# Editing an antibody Fv against RlmH

Target, 23S rRNA (pseudouridine(1915)-N(3))-methyltransferase RlmH from a Candidatus Woesearchaeota archaeon: MRIGMLAVGKVKERFTQEWIDEFLKRLSQYCRIDVDEIKESTPQKEGVEVLRKIKDDDYVIALDIKGKSLGSEQFAQLLKQKTMERHVLFIIGGPDGWSQDVLKRANERISLSAMTFTHQIARMLLLEQIYRAMTILHGGQYHK

Starting Fv, numbered sequentially along each chain: VH: QVQLQQSGAELVKPGASVKLSCKASGYTFTSYALYWVKQRPGQGLEWIGEILPESDEKNFNEKFKSKATLTVDKSSSTAYMQLSSLTSEDSAVYYCTRAPFFDYWGQGTLVTVSA VL: DIQMTQSPASLSVSVGETVTITCRASENINGELAWYQQKQGKSPQLLVYAASILADGVPSRFSGSGSGTQYSLKINSLQSEDFGSYYCQHDDEDSSTFGGGTKLEIK

In silico complex, binder last:
């Protein structure tokens, strides 16, 4: 199973990067996660750059506060289904979100919460949720 | 080489229906939304609606919501627009185009509604 | 729905002149605006997207600018192949709106 993650900006906080590295390590037993970054700028410029990096046949899941809310089991099933069919690419916007062009390219829009998180914390939370989904699919005890 | 190949010109009577096609090639059909656009002779461009082939989600210009029906056939990478209860106001060229950026347009289909 | 008011409706100009076409949105559209050229009998062709970014292959004599509710397309040093119709477009989450168009004719 291969999953891509394309995020705007660099992680600046040491403890946030350490948690990202920890979840990537845990995930290595279940899947390959390819992480790439684009330079933080305006949503329009970020949009042009991200759309240039998205592959034609990627199944694009955008993190968006107006996106669909999923339970952990629903998220696990989404990943199982879509990774069997296509390369799944998560995209994480900068502080001002995504341009409409990016949202129009997205095949799915999901929300981690109705509350606002920094894009650095959102990256860490997404990895934790992917790990939780993998433990659900493989019978692990992480999800209660 | 992305292509959107539209069906041929239609000559139809008032009150009839017509179904136009837009066949996509050169890209992954289900990755992108398709838009339909109307242009009457000598007039501007008017958005009819959009369809997302992966989810079958649709959005319409309110003016066309009862006029146009949008469908897709994923296996043939083809989008369809059916126009119902045709009047002379429906005589136009109809385009399909791919979002985002709309850098690829079909060649247009001329629909002529005549008694 | 957002309304797009494009002006002028038509313009007669000579080769070599500079032309500015404007679009006004009924509300802030945050630079989510595109410009198209349409030659007689042809499909529209993208010129500018995201208000100011030139599409691939578009000559540098074309430029887009603007923010908020006011946007412009500028054509410097008009060439004979630039005559035709021009449209702005705002694309939104669940709708899309074109401006009324500008016909650019040879004086």
């Amino acid at each position: 199973m291969r999953i891509g993650m394309l995020a705007v900006g660099k992680v600046k906080e040491r403890f946030t990067q350490e948690w990202i590295d920890e979840f990537l390590k845990r995930l290595s037993q279940y899947c390959r996660i390819d992480v790439d970054e684009i330079k933080e700028s305006t949503p329009q410029k970020e949009g042009v750059e991200v759309l240039r990096k998205i592959k034609d046949d990627d199944y694009v899941i955008a993190l968006d506060i107006k996106g669909k809310s999923l339970g952990s089991e629903q998220f696990a099933q989404l990943l199982k289904q879509k990774t069997m069919e296509r390369h799944v690419l998560f995209i994480i916007g900068g502080p001002d979100g995504w341009s409409q062009d990016v949202l129009k390219r997205a095949n799915e829009r999901i929300s981690l919460s109705a509350m606002t998180f920094t894009h650095q914390i959102a990256r860490m939370l997404l990895l934790e949720q992917i790990y939780r989904a993998m433990t659900i699919l493989h019978g692990g005890q992480y999800h209660k | 080489q992305v292509q959107l190949q539209q069906s041929g010109a239609e000559l139809v009577k008032p009150g009839a229906s017509v179904k136009l096609s837009c066949k996509a090639s050169g890209y992954t059909f289900t990755s992108y939304a398709l838009y339909w656009v109307k242009q009457r002779p000598g007039q501007g461009l008017e958005w009819i609606g959009e369809i997302l082939p992966e989810s079958d989600e649709k959005n319409f210009n309110e003016k066309f919501k009862s006029k146009a029906t949008l469908t897709v056939d994923k296996s043939s990478s083809t989008a369809y627009m059916q126009l119902s209860s045709l009047t002379s106001e429906d005589s136009a060229v109809y385009y399909c185009t791919r979002a985002p950026f709309f850098d690829y347009w079909g060649q247009g289909t001329l629909v002529t509604v005549s008694a | 729905d957002i309304q797009m008011t494009q002006s002028p409706a038509s313009l007669s100009v000579s080769v070599g002149e500079t032309v500015t076409i404007t679009c006004r949105a009924s509300e802030n559209i945050n630079g989510e605006l595109a410009w198209y050229q349409q030659k007689q009998g042809k499909s529209p062709q993208l010129l500018v997207y995201a208000a100011s970014i030139l599409a691939d292959g578009v000559p540098s004599r074309f430029s887009g600018s603007g923010s908020g509710t006011q946007y412009s397309l500028k054509i410097n040093s008009l060439q004979s192949e630039d005559f035709g119709s021009y449209y702005c477009q705002h694309d939104d989450e669940d709708s899309s709106t074109f401006g009324g168009g500008t016909k650019l004719e040879i004086k």

None of these binders was made or assayed; all structures and binding effects are predictions.

## Design 1

What VH P100→V + VL Y49→K did was sharply reduce predicted binding. VH P100, in CDR-H3, had rested against target D101 and R105, while framework VL Y49 only grazed target V48 and D101. No reliable pose emerged. Losing proline's rigid ring may have loosened the loop, though the new lysine could share the blame.

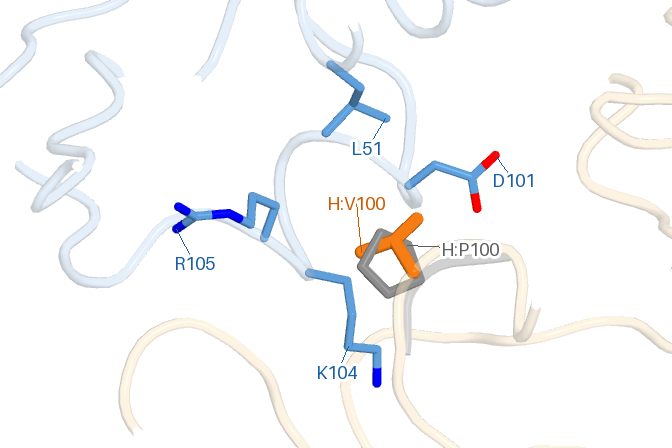
VH P100→V by target L51, D101, K104 and R105, with the old side chain gray, the new one orange and target residues blue. The close-ups each come from a single predicted structure, whose polar contacts are dashed; the discussion ignores those that don't recur across predictions.

## Design 2

VH T28→R + VL E32→L seemed to hurt modelled binding badly. In CDR-H1, VH T28 had hydrogen-bonded to target D56; in CDR-L1, VL E32 had lain against target S99 and Q100, bonding to the latter's backbone. Arginine might seem suited to an aspartate, but the complex could not be confidently modelled.

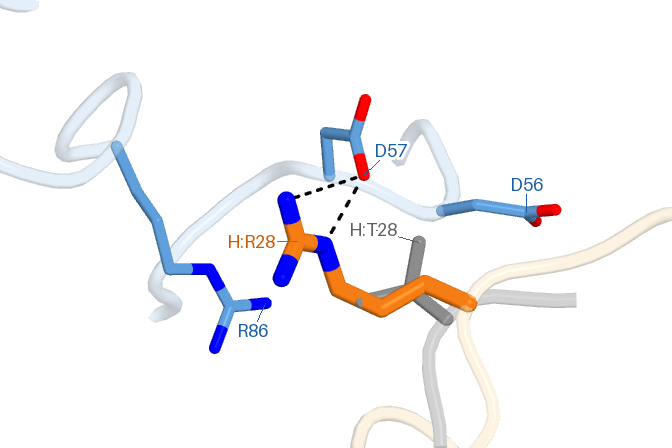
VH T28→R beside target D56, D57 and R86.

## Design 3

Variant VH E54→D + VL N30→R behaved, computationally, much like the incumbent, which was retained. The shorter CDR-H2 aspartate kept the salt bridge to target K82 but lost target R86 and Y59, while also escaping the like charge of target E85. VL position 30 still bonded to target Q44 through its backbone, a contact needing no particular side chain.

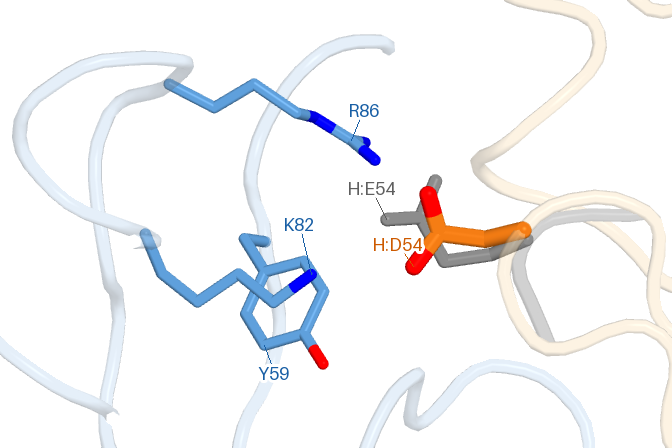
VH E54→D near target Y59, K82 and R86.

## Design 4

Predicted affinity following VH Y32→G + VL E93→Y turned out far lower. VH Y32 had bonded to target D56 and leaned on target R105, and VL E93, in CDR-L3, had formed a salt bridge with target R109. Neither replacement could supply that chemistry, plausibly explaining why no dependable pose was found.

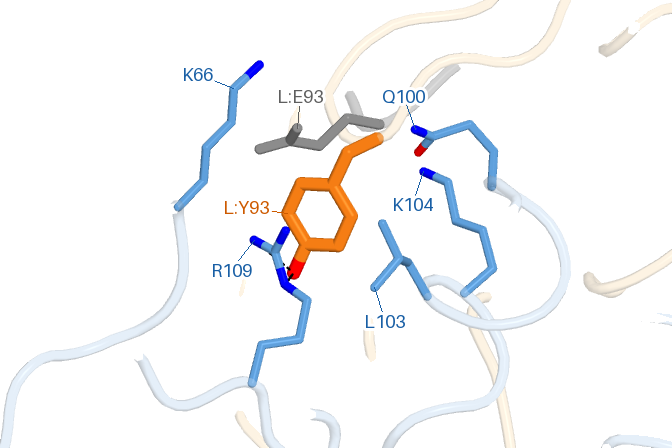
VL E93→Y with target Q100, K104 and R109.

## Design 5

The computed effect of VH T30→V + VH E54→Q was strongly unfavorable for binding. VH T30 had hydrogen-bonded to target R86, and VH E54 had paired with target K82 and R86. The placement became uncertain, perhaps because this basic patch lost a hydroxyl and a negative charge at once.

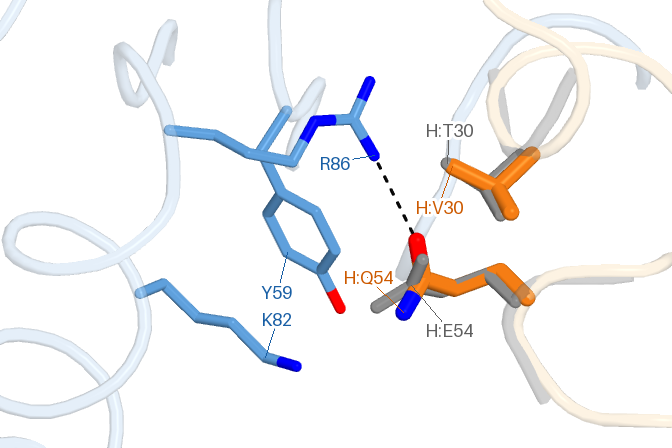
VH T30→V + VH E54→Q near target Y59, K82 and R86.

## Design 6

What VH R98→W + VL D92→Y did was cut predicted binding steeply. VH R98 had made no lasting target contact, and VL D92 had bonded to target K104 through its backbone. The model gave no trustworthy pose. Those contacts explain little, although tryptophan at the base of CDR-H3 might have distorted the loop.

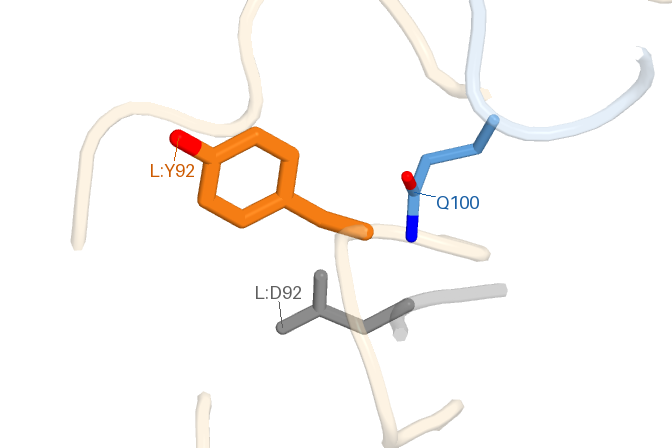
VL D92→Y beside target Q100.

## Design 7

VH P100→T + VL D91→E appeared to damage modelled binding severely. VL D91 had only brushed target Q100 and K104. As in design 1, no convincing pose accompanied the loss of the proline facing target D101 and R105, suggesting that the ring mattered, though it was never changed alone.

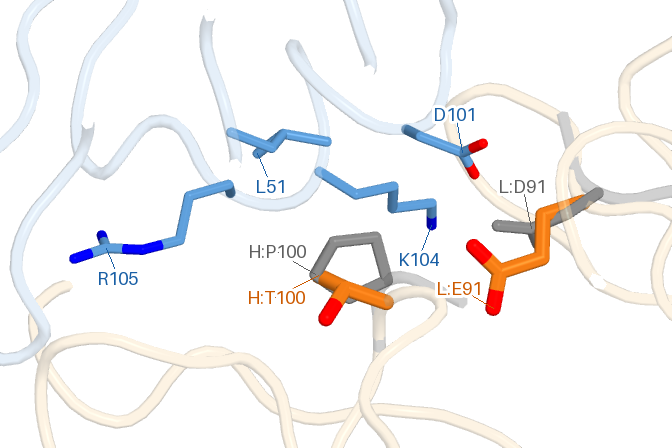
VH P100→T + VL D91→E with target L51, D101, K104 and R105.

## Design 8

Variant VH T28→I + VL E32→Q behaved as a heavily compromised binder in the prediction. Isoleucine lacked the hydroxyl that threonine offered target D56, while glutamine removed a charge close to target D101. Any relief from repulsion was apparently insufficient, since the pose remained unresolved.

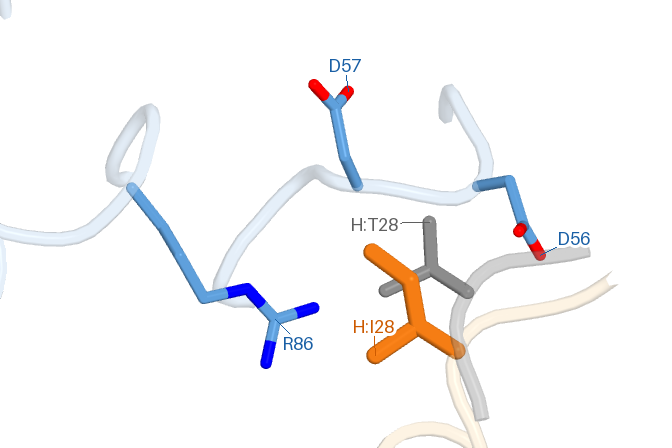
VH T28→I beside target D56, D57 and R86.

## Design 9

Computed affinity following VH S31→N + VH A33→W turned out higher. Asparagine kept serine's bonds to target R86 and the D56 backbone, and reached further to target N107 and the D58 backbone; its amide can both donate and accept hydrogen bonds. Tryptophan lay against target K104, where alanine had made no sustained contact. Either edit could have driven the gain, which came despite VH T30 releasing target R86. This became the incumbent.

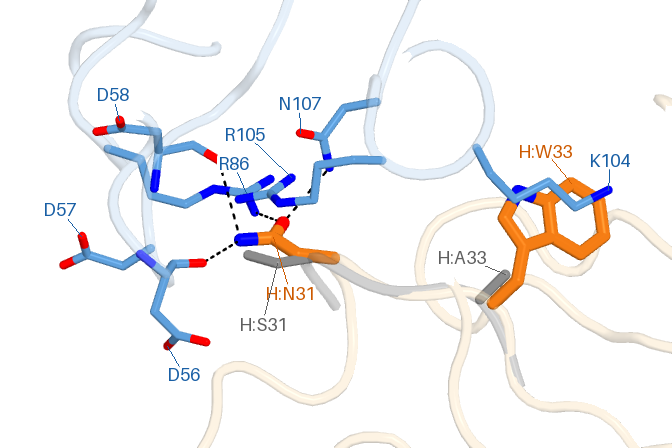
VH S31→N + VH A33→W with target D56, D58, R86, K104 and N107.

## Design 10

The predicted effect of VH T28→I + VL D91→N was unfavorable, and design 9 stayed the incumbent. Isoleucine kept the backbone bond to target D56 and touched target D57, but threonine's side-chain bond was gone. Asparagine no longer skimmed target K104, which also lost its bond to VH Y35. Either polar loss could have contributed.

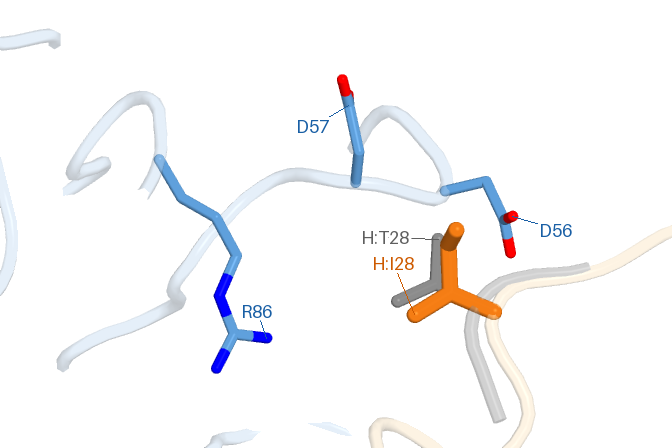
VH T28→I next to target D56, D57 and R86.

## Design 11

What VH Y27→M + VH N31→Y did was leave predicted binding about as it was. VH position 27 remained marginal to target D56. The new tyrosine traded asparagine's hydrogen bonds for packing against target D57, D58, Y59 and N107, while VH E54 lost target K82. Broader contact may have offset the polar losses. The incumbent was kept.

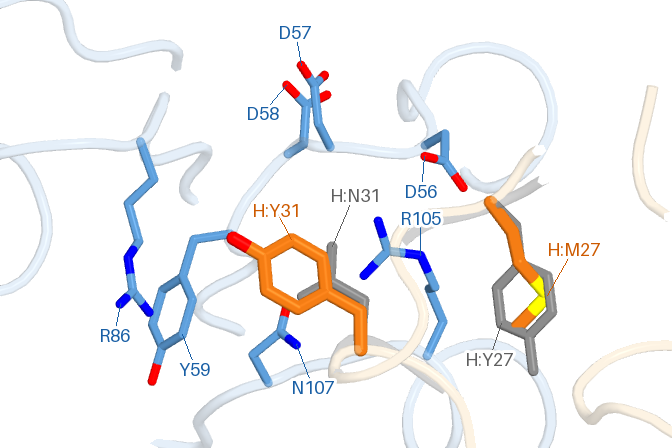
VH Y27→M + VH N31→Y with target D56, D57, D58, Y59 and N107.

## Design 12

VL A50→I + VL I53→E seemed to help modelled binding. In CDR-L2, isoleucine extended alanine's contact with target Q44 to target V48, which VH F101 now also reached. Glutamate gave up a faint contact with that valine and found no stable partner. Better hydrophobic coverage of the helix was the likeliest explanation, even though VL E32 let go of target Q100. Both edits were carried forward.

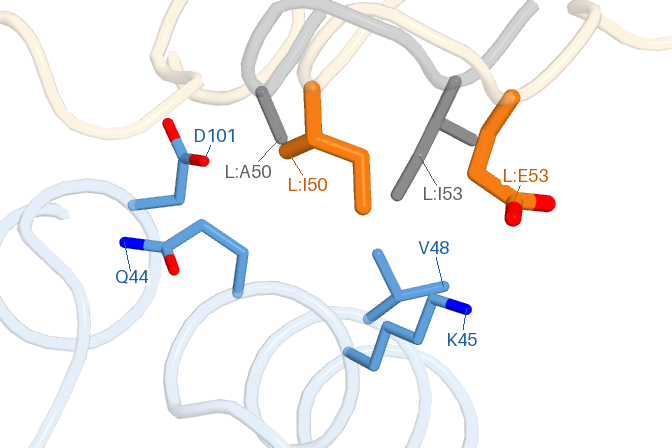
VL A50→I + VL I53→E with target Q44, K45, V48 and D101.

## Design 13

Variant VH A99→G + VL D91→N behaved as a weaker predicted binder than the incumbent. Neither new residue held the target, and VH F101 slipped off target V48, perhaps because glycine loosened CDR-H3. As in design 10, VH Y35 lost target K104, hinting that the VL D91 charge helped position that lysine. Both edits were dropped.

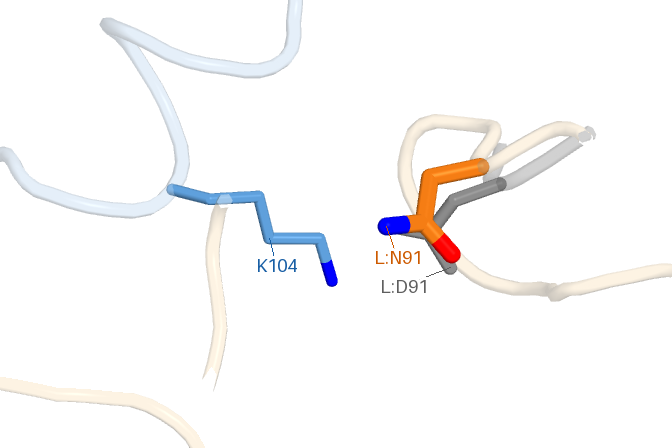
VL D91→N near target K104.

## Design 14

Modelled affinity following VL N30→V + VL D92→Y turned out lower. Valine preserved the backbone bond to target Q44, but tyrosine lost aspartate's light contact with target Q100 and K104. Neighboring VL E93 surrendered its K104 bond and R109 salt bridge with the target, so a rearranged CDR-L3 may have been the cost. Design 12 remained the incumbent.

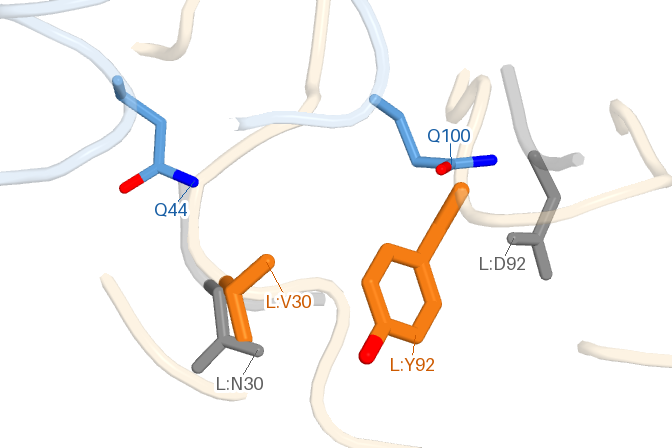
VL N30→V + VL D92→Y with target Q44 and Q100.

## Design 15

The computed effect of VH L52→Y + VL Y49→R was favorable for binding. The CDR-H2 tyrosine hydrogen-bonded to target N107, where leucine had had no steady partner. Arginine abandoned the old ring's packing on target V48 and sat near the like-charged target R52. However, VL E53 now met target V48 and formed a salt bridge with R52, possibly compensating. Both edits were kept, their separate contributions unknown.

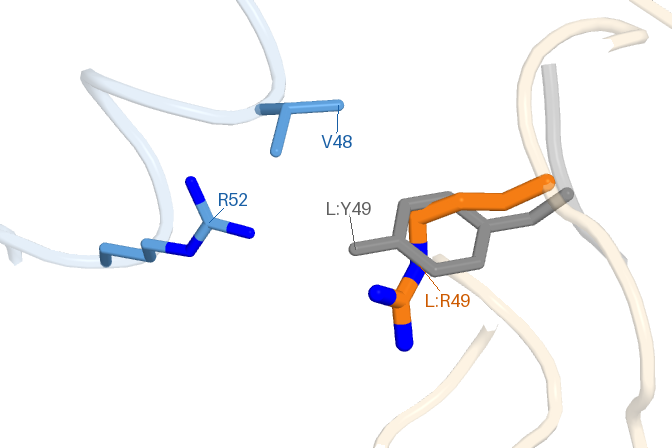
VL Y49→R beside target V48 and R52.

## What the predictions favor

Design 15 was the best overall, with a confidently modelled interface and far better predicted binding than the start. It carried VH S31→N + A33→W + L52→Y and VL Y49→R + A50→I + I53→E.

Final Fv: VH: QVQLQQSGAELVKPGASVKLSCKASGYTFTNYWLYWVKQRPGQGLEWIGEIYPESDEKNFNEKFKSKATLTVDKSSSTAYMQLSSLTSEDSAVYYCTRAPFFDYWGQGTLVTVSA VL: DIQMTQSPASLSVSVGETVTITCRASENINGELAWYQQKQGKSPQLLVRIASELADGVPSRFSGSGSGTQYSLKINSLQSEDFGSYYCQHDDEDSSTFGGGTKLEIK

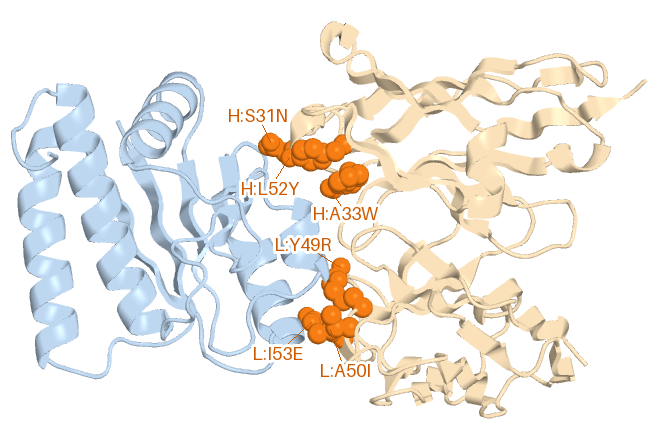
The final complex, target pale blue and binder pale orange, with side chains that differ from the start as orange spheres.

The predictions favored hydrogen-bonding side chains along the target's D56–D58 and N107 loops: VH T28, N31, Y32 and Y52, with tyrosine also tolerated at VH 31. Target K104 was best served by aromatic VH W33 and Y35 alongside acidic VH E50. Other basic target residues drew acids: VH E54 (or aspartate) for K82, VL E93 for R109 and VL E53 for R52. The target's V48 and L51 suited hydrophobic cover from VL I50, VH P100 and VH F101.

Edits came in pairs, so the cautions are tentative. The predictions argued against replacing VH T28 or P100, stripping VH Y32, removing the charge at VH E54 or VL E93, and altering VL E32. They also discouraged disturbing VH R98 and A99 or VL D91 and D92, which made little direct contact but may have supported the loops that did.